Fitting a minibinder to a periplasmic chaperone

How does a small protein hold on to a site built largely from β-strands? An exposed strand edge offers backbone groups for hydrogen bonding, while the side chains around it mix greasy, aromatic and charged surfaces. A partner has to accommodate both at once. Our target is a fimbria/pilus periplasmic chaperone from Enterobacter hormaechei, and our binder has 91 residues. Every structure and outcome here is a computed prediction, not a measurement.

Target sequence: MRSGLPVPEDRESLLWLNVKGIPATDGSEGKNTMQIAINSKIKLIYRPAALKGQTPESSAEKLKWNLTAKGLQVNNPTPFYMNFSRIEINHQALSGQYFVAPFSTLSISEGVMSPHGKVTWSLINDYGVKGPDKVTSY

Starting binder: GEELESDIEKVIKLLKKIIEELLKKEFISVQLTALISPDKIPFSLEFVGKDSEERAEKVKEFLKEKFRGYPNTTIIQSTDGDKSKVVIIID

Predicted starting complex, target first:
Amino acid sequence: MRSGLPVPEDRESLLWLNVKGIPATDGSEGKNTMQIAINSKIKLIYRPAALKGQTPESSAEKLKWNLTAKGLQVNNPTPFYMNFSRIEINHQALSGQYFVAPFSTLSISEGVMSPHGKVTWSLINDYGVKGPDKVTSY
Amino acid sequence: GEELESDIEKVIKLLKKIIEELLKKEFISVQLTALISPDKIPFSLEFVGKDSEERAEKVKEFLKEKFRGYPNTTIIQSTDGDKSKVVIIID
Repeated sequence: MRSGLPVPEDRESLLWLNVKGIPATDGSEGKNTMQIAINSKIKLIYRPAALKGQTPESSAEKLKWNLTAKGLQVNNPTPFYMNFSRIEINHQALSGQYFVAPFSTLSISEGVMSPHGKVTWSLINDYGVKGPDKVTSY
Repeated sequence: GEELESDIEKVIKLLKKIIEELLKKEFISVQLTALISPDKIPFSLEFVGKDSEERAEKVKEFLKEKFRGYPNTTIIQSTDGDKSKVVIIID
């Protein structure tokens, strides 16, 4: 039994790291000087060693896109966080930022929905760079 | 392996230190994403706005100084419109 912070070894984990900082000021103390504390939330993904040799991009074709009564859904049957760089539904680019957790389903509530159509999408790769566009019919 | 939690803690401490210094020197209002994996640790900083390229360049120079002397470190800057990125890869 471990007393530390256990994480699953069969999937990626998402961690939020909070960092607080105060921008430097040049000796205006004692005056009506305002210092603004800045809080940054950092998205940190941990990939266990068991997933070595696979990536979100190499597993991207496993994503399932379906139109349901709740809107367009994407099911992620993989152990990776799928961070989308771009989603376009029937030629309408979505404005939101989306990701889908391992073994989870995301419902998308924006975009022009029709009974049948196409989704153009791409992932952010391990280096934070947009990967190739993919097109899926639904 | 058996040193996995120690490695995570080391990376978190490094990231916290870097971000704290960046916030003191530069006002940063962007998303930061990092990946901890068995063989490399890439992280990226994204800057948005008309001065995004200038801010990214200042941060790139800071990171170059911070990582001077570290082998296997790559720092890349790119700009697309009003968005700029700095990516650092630690092998």

In the starting model, the binder's first strand pairs with the target strand running from K43 to R47. Its first helix lies against target L17, V19, I42 and Y46, and its second and fourth strands reach target Y127. Each mutant is made from the running best and compared with it. Edits always name binder residues.

Q: L35, on the first strand, rests against target I45, R47 and D126. How would you rate L35D as a change to binding?

A: Very harmful, most likely. No reliable bound arrangement emerges, and the edit is dropped. Aspartate probably gives up a nonpolar contact with target I45 while bringing negative charge close to target D126.

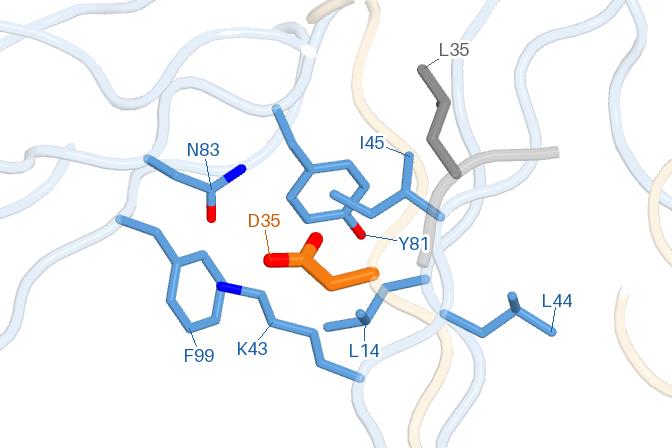
L35D laid onto the earlier design's pose near target K43, L44 and I45, with the old side chain gray, the new one orange and target residues blue. Here and below, any dashes link polar atoms that lie close in one sampled model; the text goes by what most predictions agree on, which may be fewer bonds.

Q: Binder L15, in the first helix, only grazes target L17 and L44. Will L15W let the binder engage more strongly?

A: No, less strongly, by prediction, so leucine stays. The model cannot place this mutant with confidence. A light contact need not mean spare room, and the indole may be too bulky here.

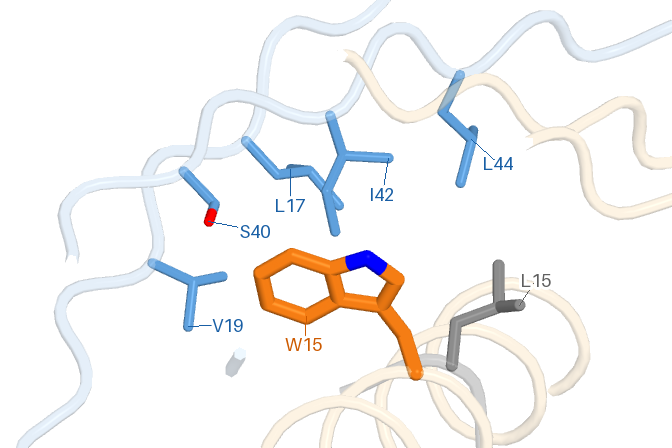
L15W with target L17, V19, I42 and L44.

Q: Binder I36 lies against target L44 and Y46 and makes backbone hydrogen bonds to target I45 and R47. P38, in the following loop, touches target A49. What do you predict for I36V+P38W?

A: Probably much weaker engagement, and neither edit is kept. The binding geometry becomes uncertain. Valine may underfill its space or tryptophan may disturb the loop, but we cannot separate the two.

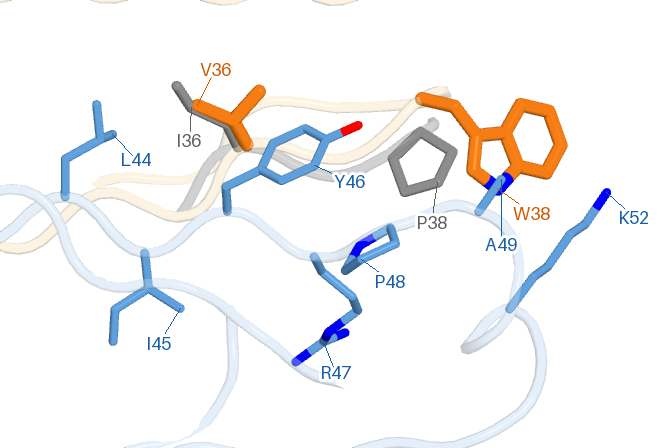
I36V+P38W with target L44, Y46, R47 and A49.

Q: Would P38N alone, replacing that proline against target A49, leave the binder binding any differently?

A: Yes, more weakly in the prediction, with no dependable pose, so proline remains. Its ring restricts the backbone and may hold the end of the paired strand in shape.

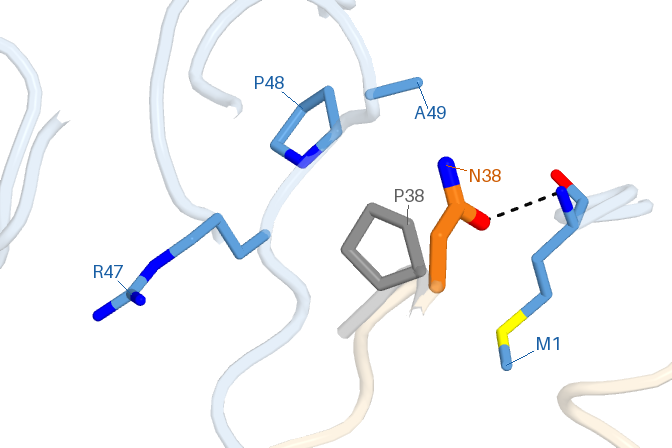
P38N with target R47, P48 and A49.

Q: I8, in the first helix, leans on target Y46, while A34, on the first strand, bonds through its backbone to target K43 and I45. How do you rate I8V+A34V?

A: Neutral, most likely, and the running best is unchanged. V8 only brushes target R2, S3 and Y46, while V34 keeps the backbone bonds and adds contact with target L44. A small loss may offset a small gain.

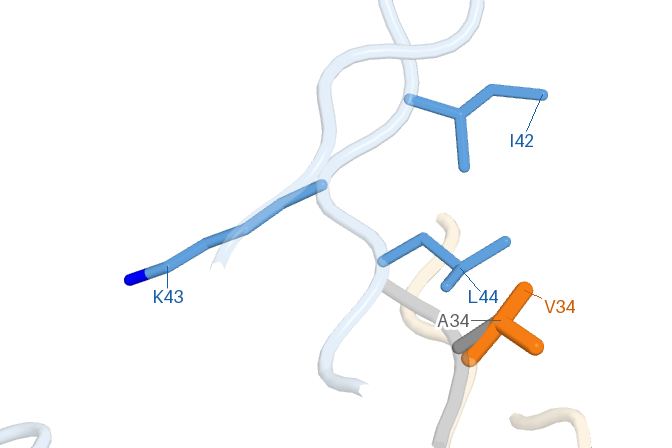
A34V with target I42, K43 and L44.

Q: I19, in the first helix, sits against target V19 and I42. Will I19Q make the binder engage more strongly?

A: Yes, more strongly, the model predicts, and this becomes the running best. Q19 still touches target V19, and now contacts and hydrogen bonds to target S40. Binder K16 also gains contact with target V19. Glutamine seems to suit this border between greasy and polar surface, offering methylenes to one and an amide to the other.

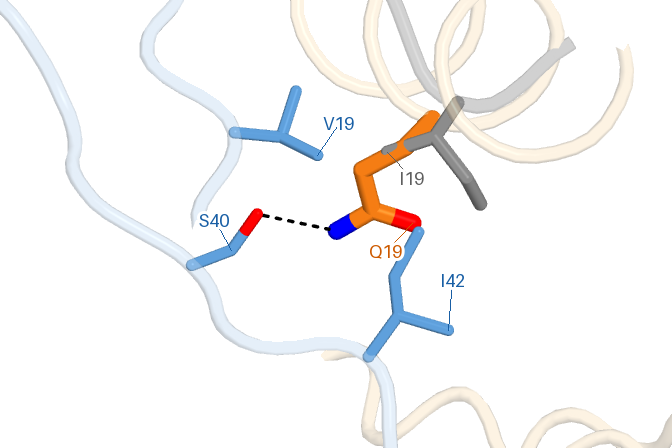
I19Q with target V19, S40 and I42.

Q: P38 now touches both target A49 and K52. What consequence do you predict for P38L?

A: Probably far weaker engagement, so the edit is discarded. No convincing complex is found. Leucine is nonpolar too, which suggests that proline supplies shape and backbone restraint beyond a greasy surface.

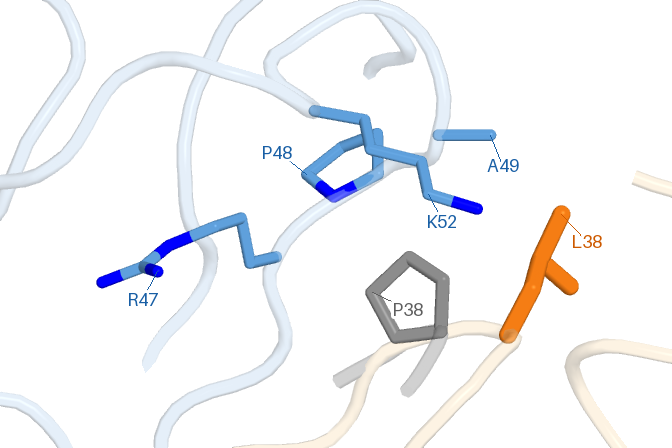
P38L with target R47, A49 and K52.

Q: L32, on the first strand, contacts target I42 and bonds through its backbone to target K43. Would L32Y+P38E, which also replaces the proline against target A49 and K52, change binding?

A: Yes, binding is predicted to weaken, and both edits are left behind. Y32 keeps the old contacts and reaches target S40, but E38 hardly meets target A49 or K52. The binder shifts, losing the salt bridge from its D39 to target K52 and the contact from its L23 to target G21. A disturbed loop is plausible, though tyrosine may share the blame.

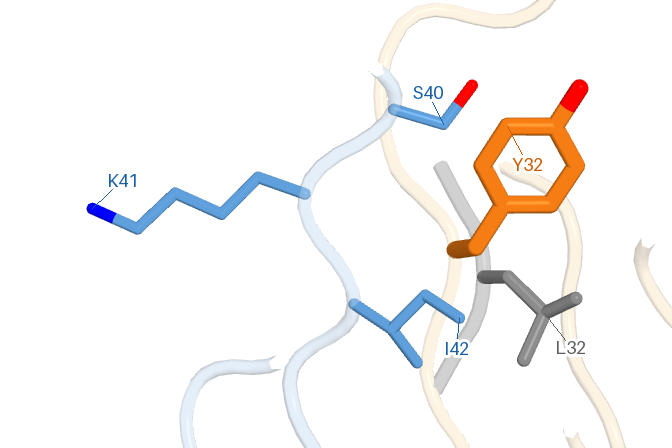
L32Y with target S40, K41 and I42.

Q: E20, in the first helix, makes only glancing contact with target V19 and K20. How would you rate E20D?

A: Harmful, most likely, so glutamate stays. D20 skims target G21, while binder Q19 loses its packing on target V19 and binder L23 loses target I38. Aspartate has the same charge but favors helices less, which may unsettle these neighbors.

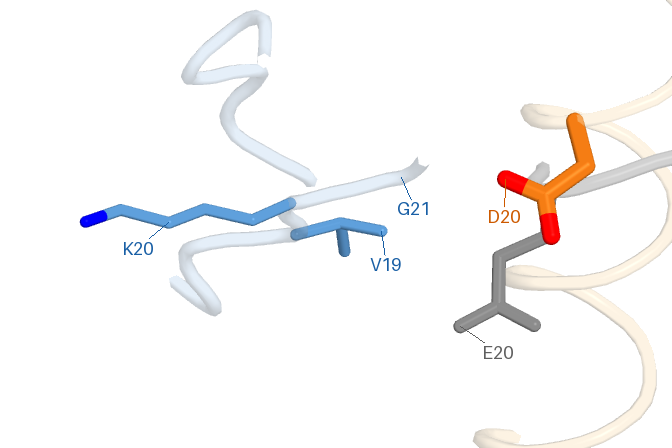
E20D with target V19, K20 and G21.

Q: P38 rests on target A49 and K52, and its loop neighbor D39 touches that lysine and forms a salt bridge with it. Will P38A+D39E give stronger engagement?

A: No, much weaker engagement is expected, and the pair is dropped. The model settles on no trustworthy placement. Losing the ring could be enough, but the longer acid may also fit poorly.

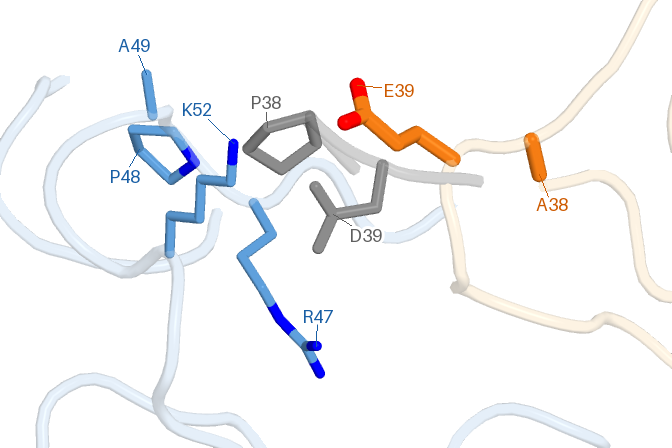
P38A+D39E laid onto the earlier design's pose, with target R47, A49 and K52.

Q: L45, on the binder's second strand, has no lasting contact with the target. What do you predict for L45I?

A: Probably stronger engagement, and we have a new running best. The isoleucine makes no lasting contact either. Elsewhere, binder I8 gains target S3 and binder L23 loses target G21, which hardly explains the result. Branching at the β-carbon suits strands, so the benefit may lie within the binder's fold.

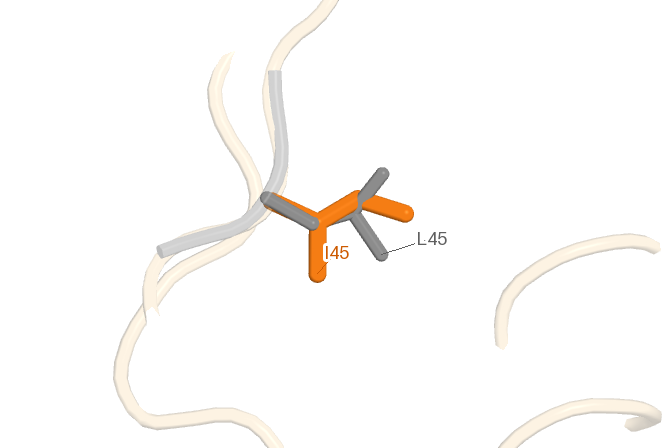
L45I, with no target residue close enough to be drawn.

Q: K85, on the fourth strand, hydrogen bonds to the backbone of target G128. Would K85V leave binding any different?

A: No, essentially no different in the prediction, so we keep lysine. Valine exchanges the hydrogen bond for contact with target V129. Binder L23 trades target I38 for G21, binder Q31 gains a bond to the backbone of target K41, and binder I8 loses target S3. These exchanges appear to balance.

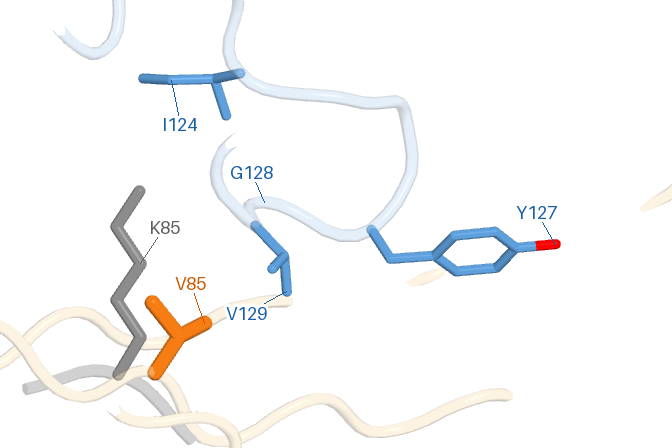
K85V with target Y127, G128 and V129.

Q: Binder L15 now lies against target I42. How do you rate L15V?

A: Beneficial, most likely, and it joins the running best. V15 touches both target V19 and I42, and the binder moves. Its L4 gains target L5, V7 and Y46, while its I8 loses target S3 and Y46 and its I12 loses target L17. A smaller side chain may let the helix settle more comfortably, consistent with tryptophan's poor showing.

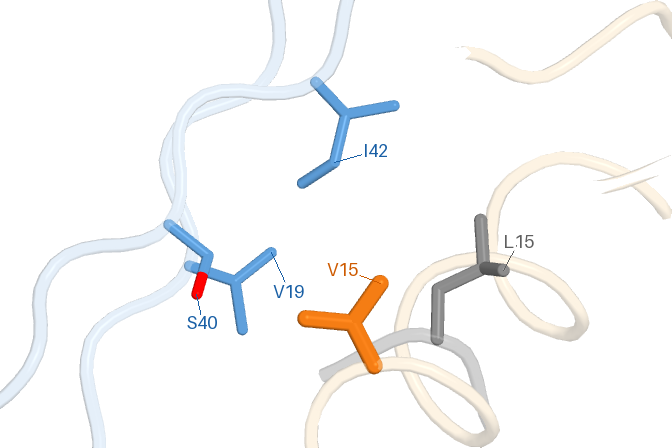
L15V with target V19, S40 and I42, the old binder laid onto the new pose.

Q: Binder I36 contacts target L44 and Y46 within the strand pairing, and F43, on the second strand, touches target I42. Will I36L+F43Q strengthen engagement?

A: No, the prediction is far weaker, with no clear docking, and neither edit survives. Leucine removes β-branching from the paired strand, and glutamine puts a polar group in place of an aromatic ring. Either could be responsible.

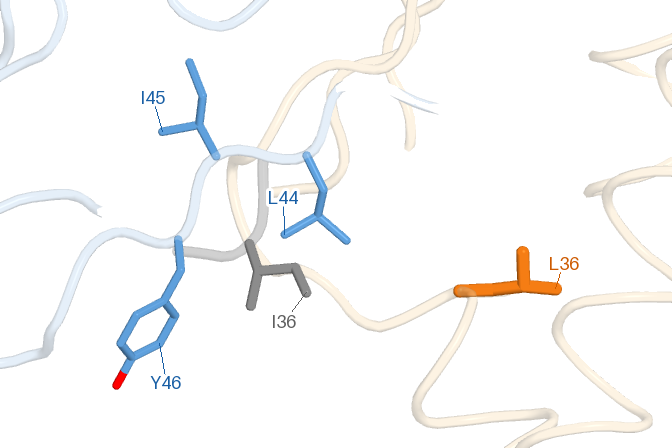
I36L laid onto the earlier design's pose, with target L44, I45 and Y46.

Q: P38 meets target A49 and K52, while K85 touches target G128 and bonds to its backbone. What do you predict for P38E+K85Y?

A: Probably much weaker engagement, so the running best stands. The complex is no longer modelled with confidence. Proline's loss is a familiar suspect, but tolerance of valine at 85 does not clear the larger tyrosine.

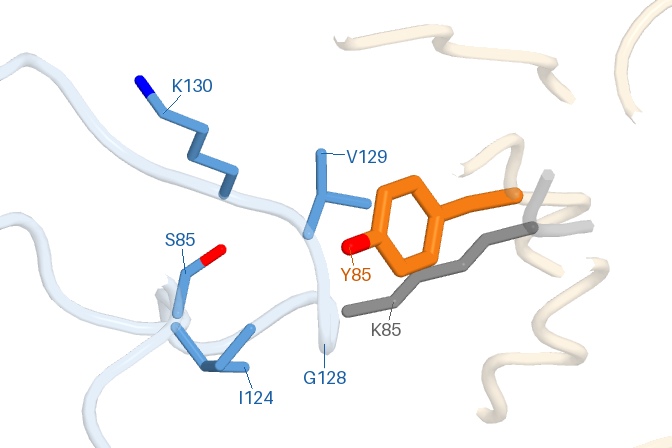
K85Y with target I124, G128, V129 and K130.

Q: L35 still sits among target I45, R47 and D126. Would L35K make the binder bind differently?

A: Yes, far more weakly by prediction, and leucine is retained. No credible pose appears. With both charges faring badly, the likely requirement is a nonpolar side chain covering target I45.

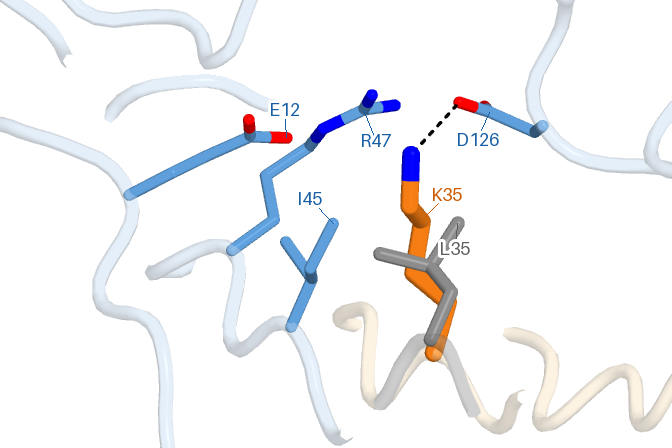
L35K with target E12, I45, R47 and D126.

Q: D39 forms the loop's salt bridge to target K52. How would you rate D39F?

A: Strongly harmful, most likely, and it is set aside. The binder's placement becomes unreliable. Phenylalanine cannot form the salt bridge and may also fit the loop badly.

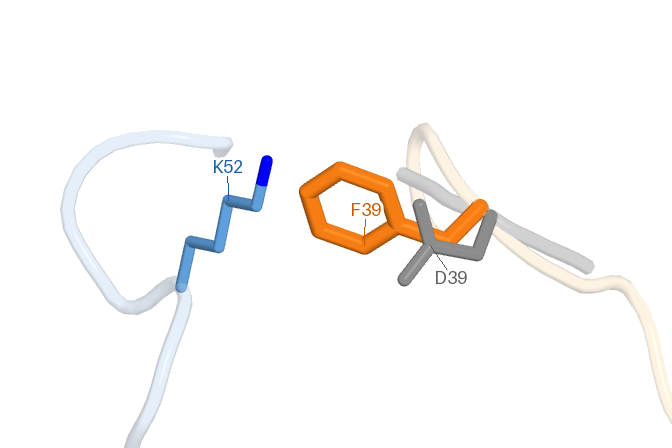
D39F with target K52.

Q: S37, on the first strand, touches target R47, while E46, on the second, has no consistent target contact. Will S37T+E46I let the binder engage more strongly?

A: Yes, more strongly in the model, and both edits are carried forward. T37 keeps the contact with target R47, I46 makes no steady contact, and binder A34 gains target L44. Both new residues are β-branched and may firm up the sheet, though neither can be credited alone.

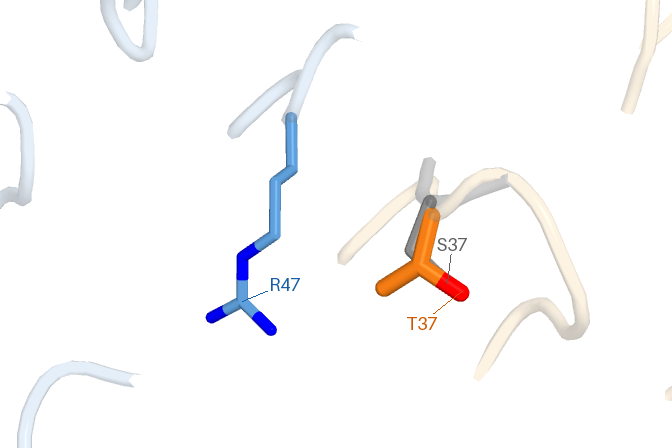
S37T with target R47.

Q: F27, in a loop, now has no stable target contact, while F43 touches target I42. What do you predict for F27E+F43L?

A: Probably stronger engagement, making this the running best. Neither new residue holds a contact with the target, although binder P38 gains target R47. The contacts leave the improvement largely unexplained, but they suggest that a ring at 43 is dispensable.

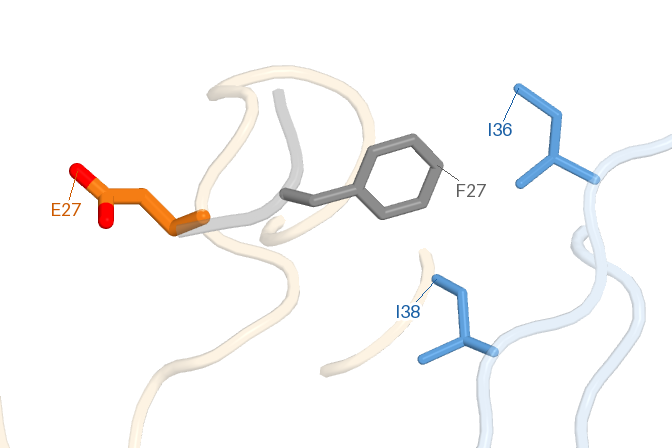
F27E with target I36 and I38.

The best design overall carries L15V+I19Q+F27E+S37T+F43L+L45I+E46I. It is predicted to bind far better than the start, with a confidently modelled interface.

Final binder: GEELESDIEKVIKLVKKIQEELLKKEEISVQLTALITPDKIPLSIIFVGKDSEERAEKVKEFLKEKFRGYPNTTIIQSTDGDKSKVVIIID

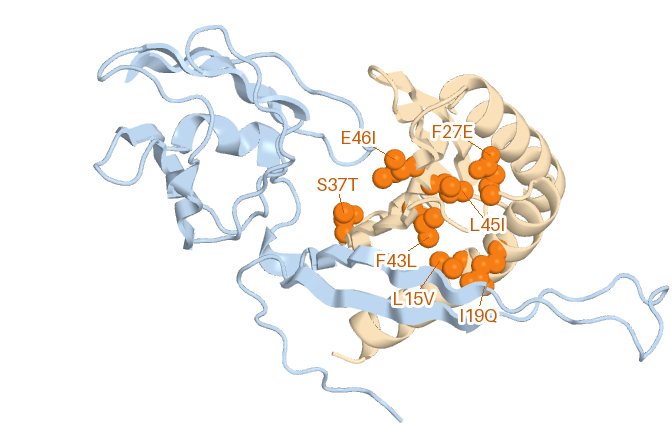
The final complex, with the target pale blue, the binder pale orange and side chains that differ from the start shown as orange spheres.

So what does this target want? The predictions favor a binder strand whose A34 and I36 pair through the backbone with target K43, I45 and R47. Nonpolar side chains accompany that pairing: binder L32 on target I42, L35 on target I45, and I36 on target L44 and Y46. In the following loop they favor proline at 38, where every mutant with a replacement fares worse, and aspartate at 39 facing target K52.

Along the helix, they favor aliphatic residues at 4, 8, 11, 12 and 23, a compact valine at 15, and glutamine at 19, which in the final model hydrogen bonds to target S40 and the backbone of target V19 and I38. Binder K40 and I89 meet target Y127, though neither was varied, and nearby position 85 accepts lysine or valine. Within the binder's sheet, β-branched residues at 37, 45 and 46 accompany predicted gains, even where they make no steady target contact.

The predictions argue against either charge at 35, a bulky ring at 15 or 39, aspartate at 20, and giving up the proline at 38.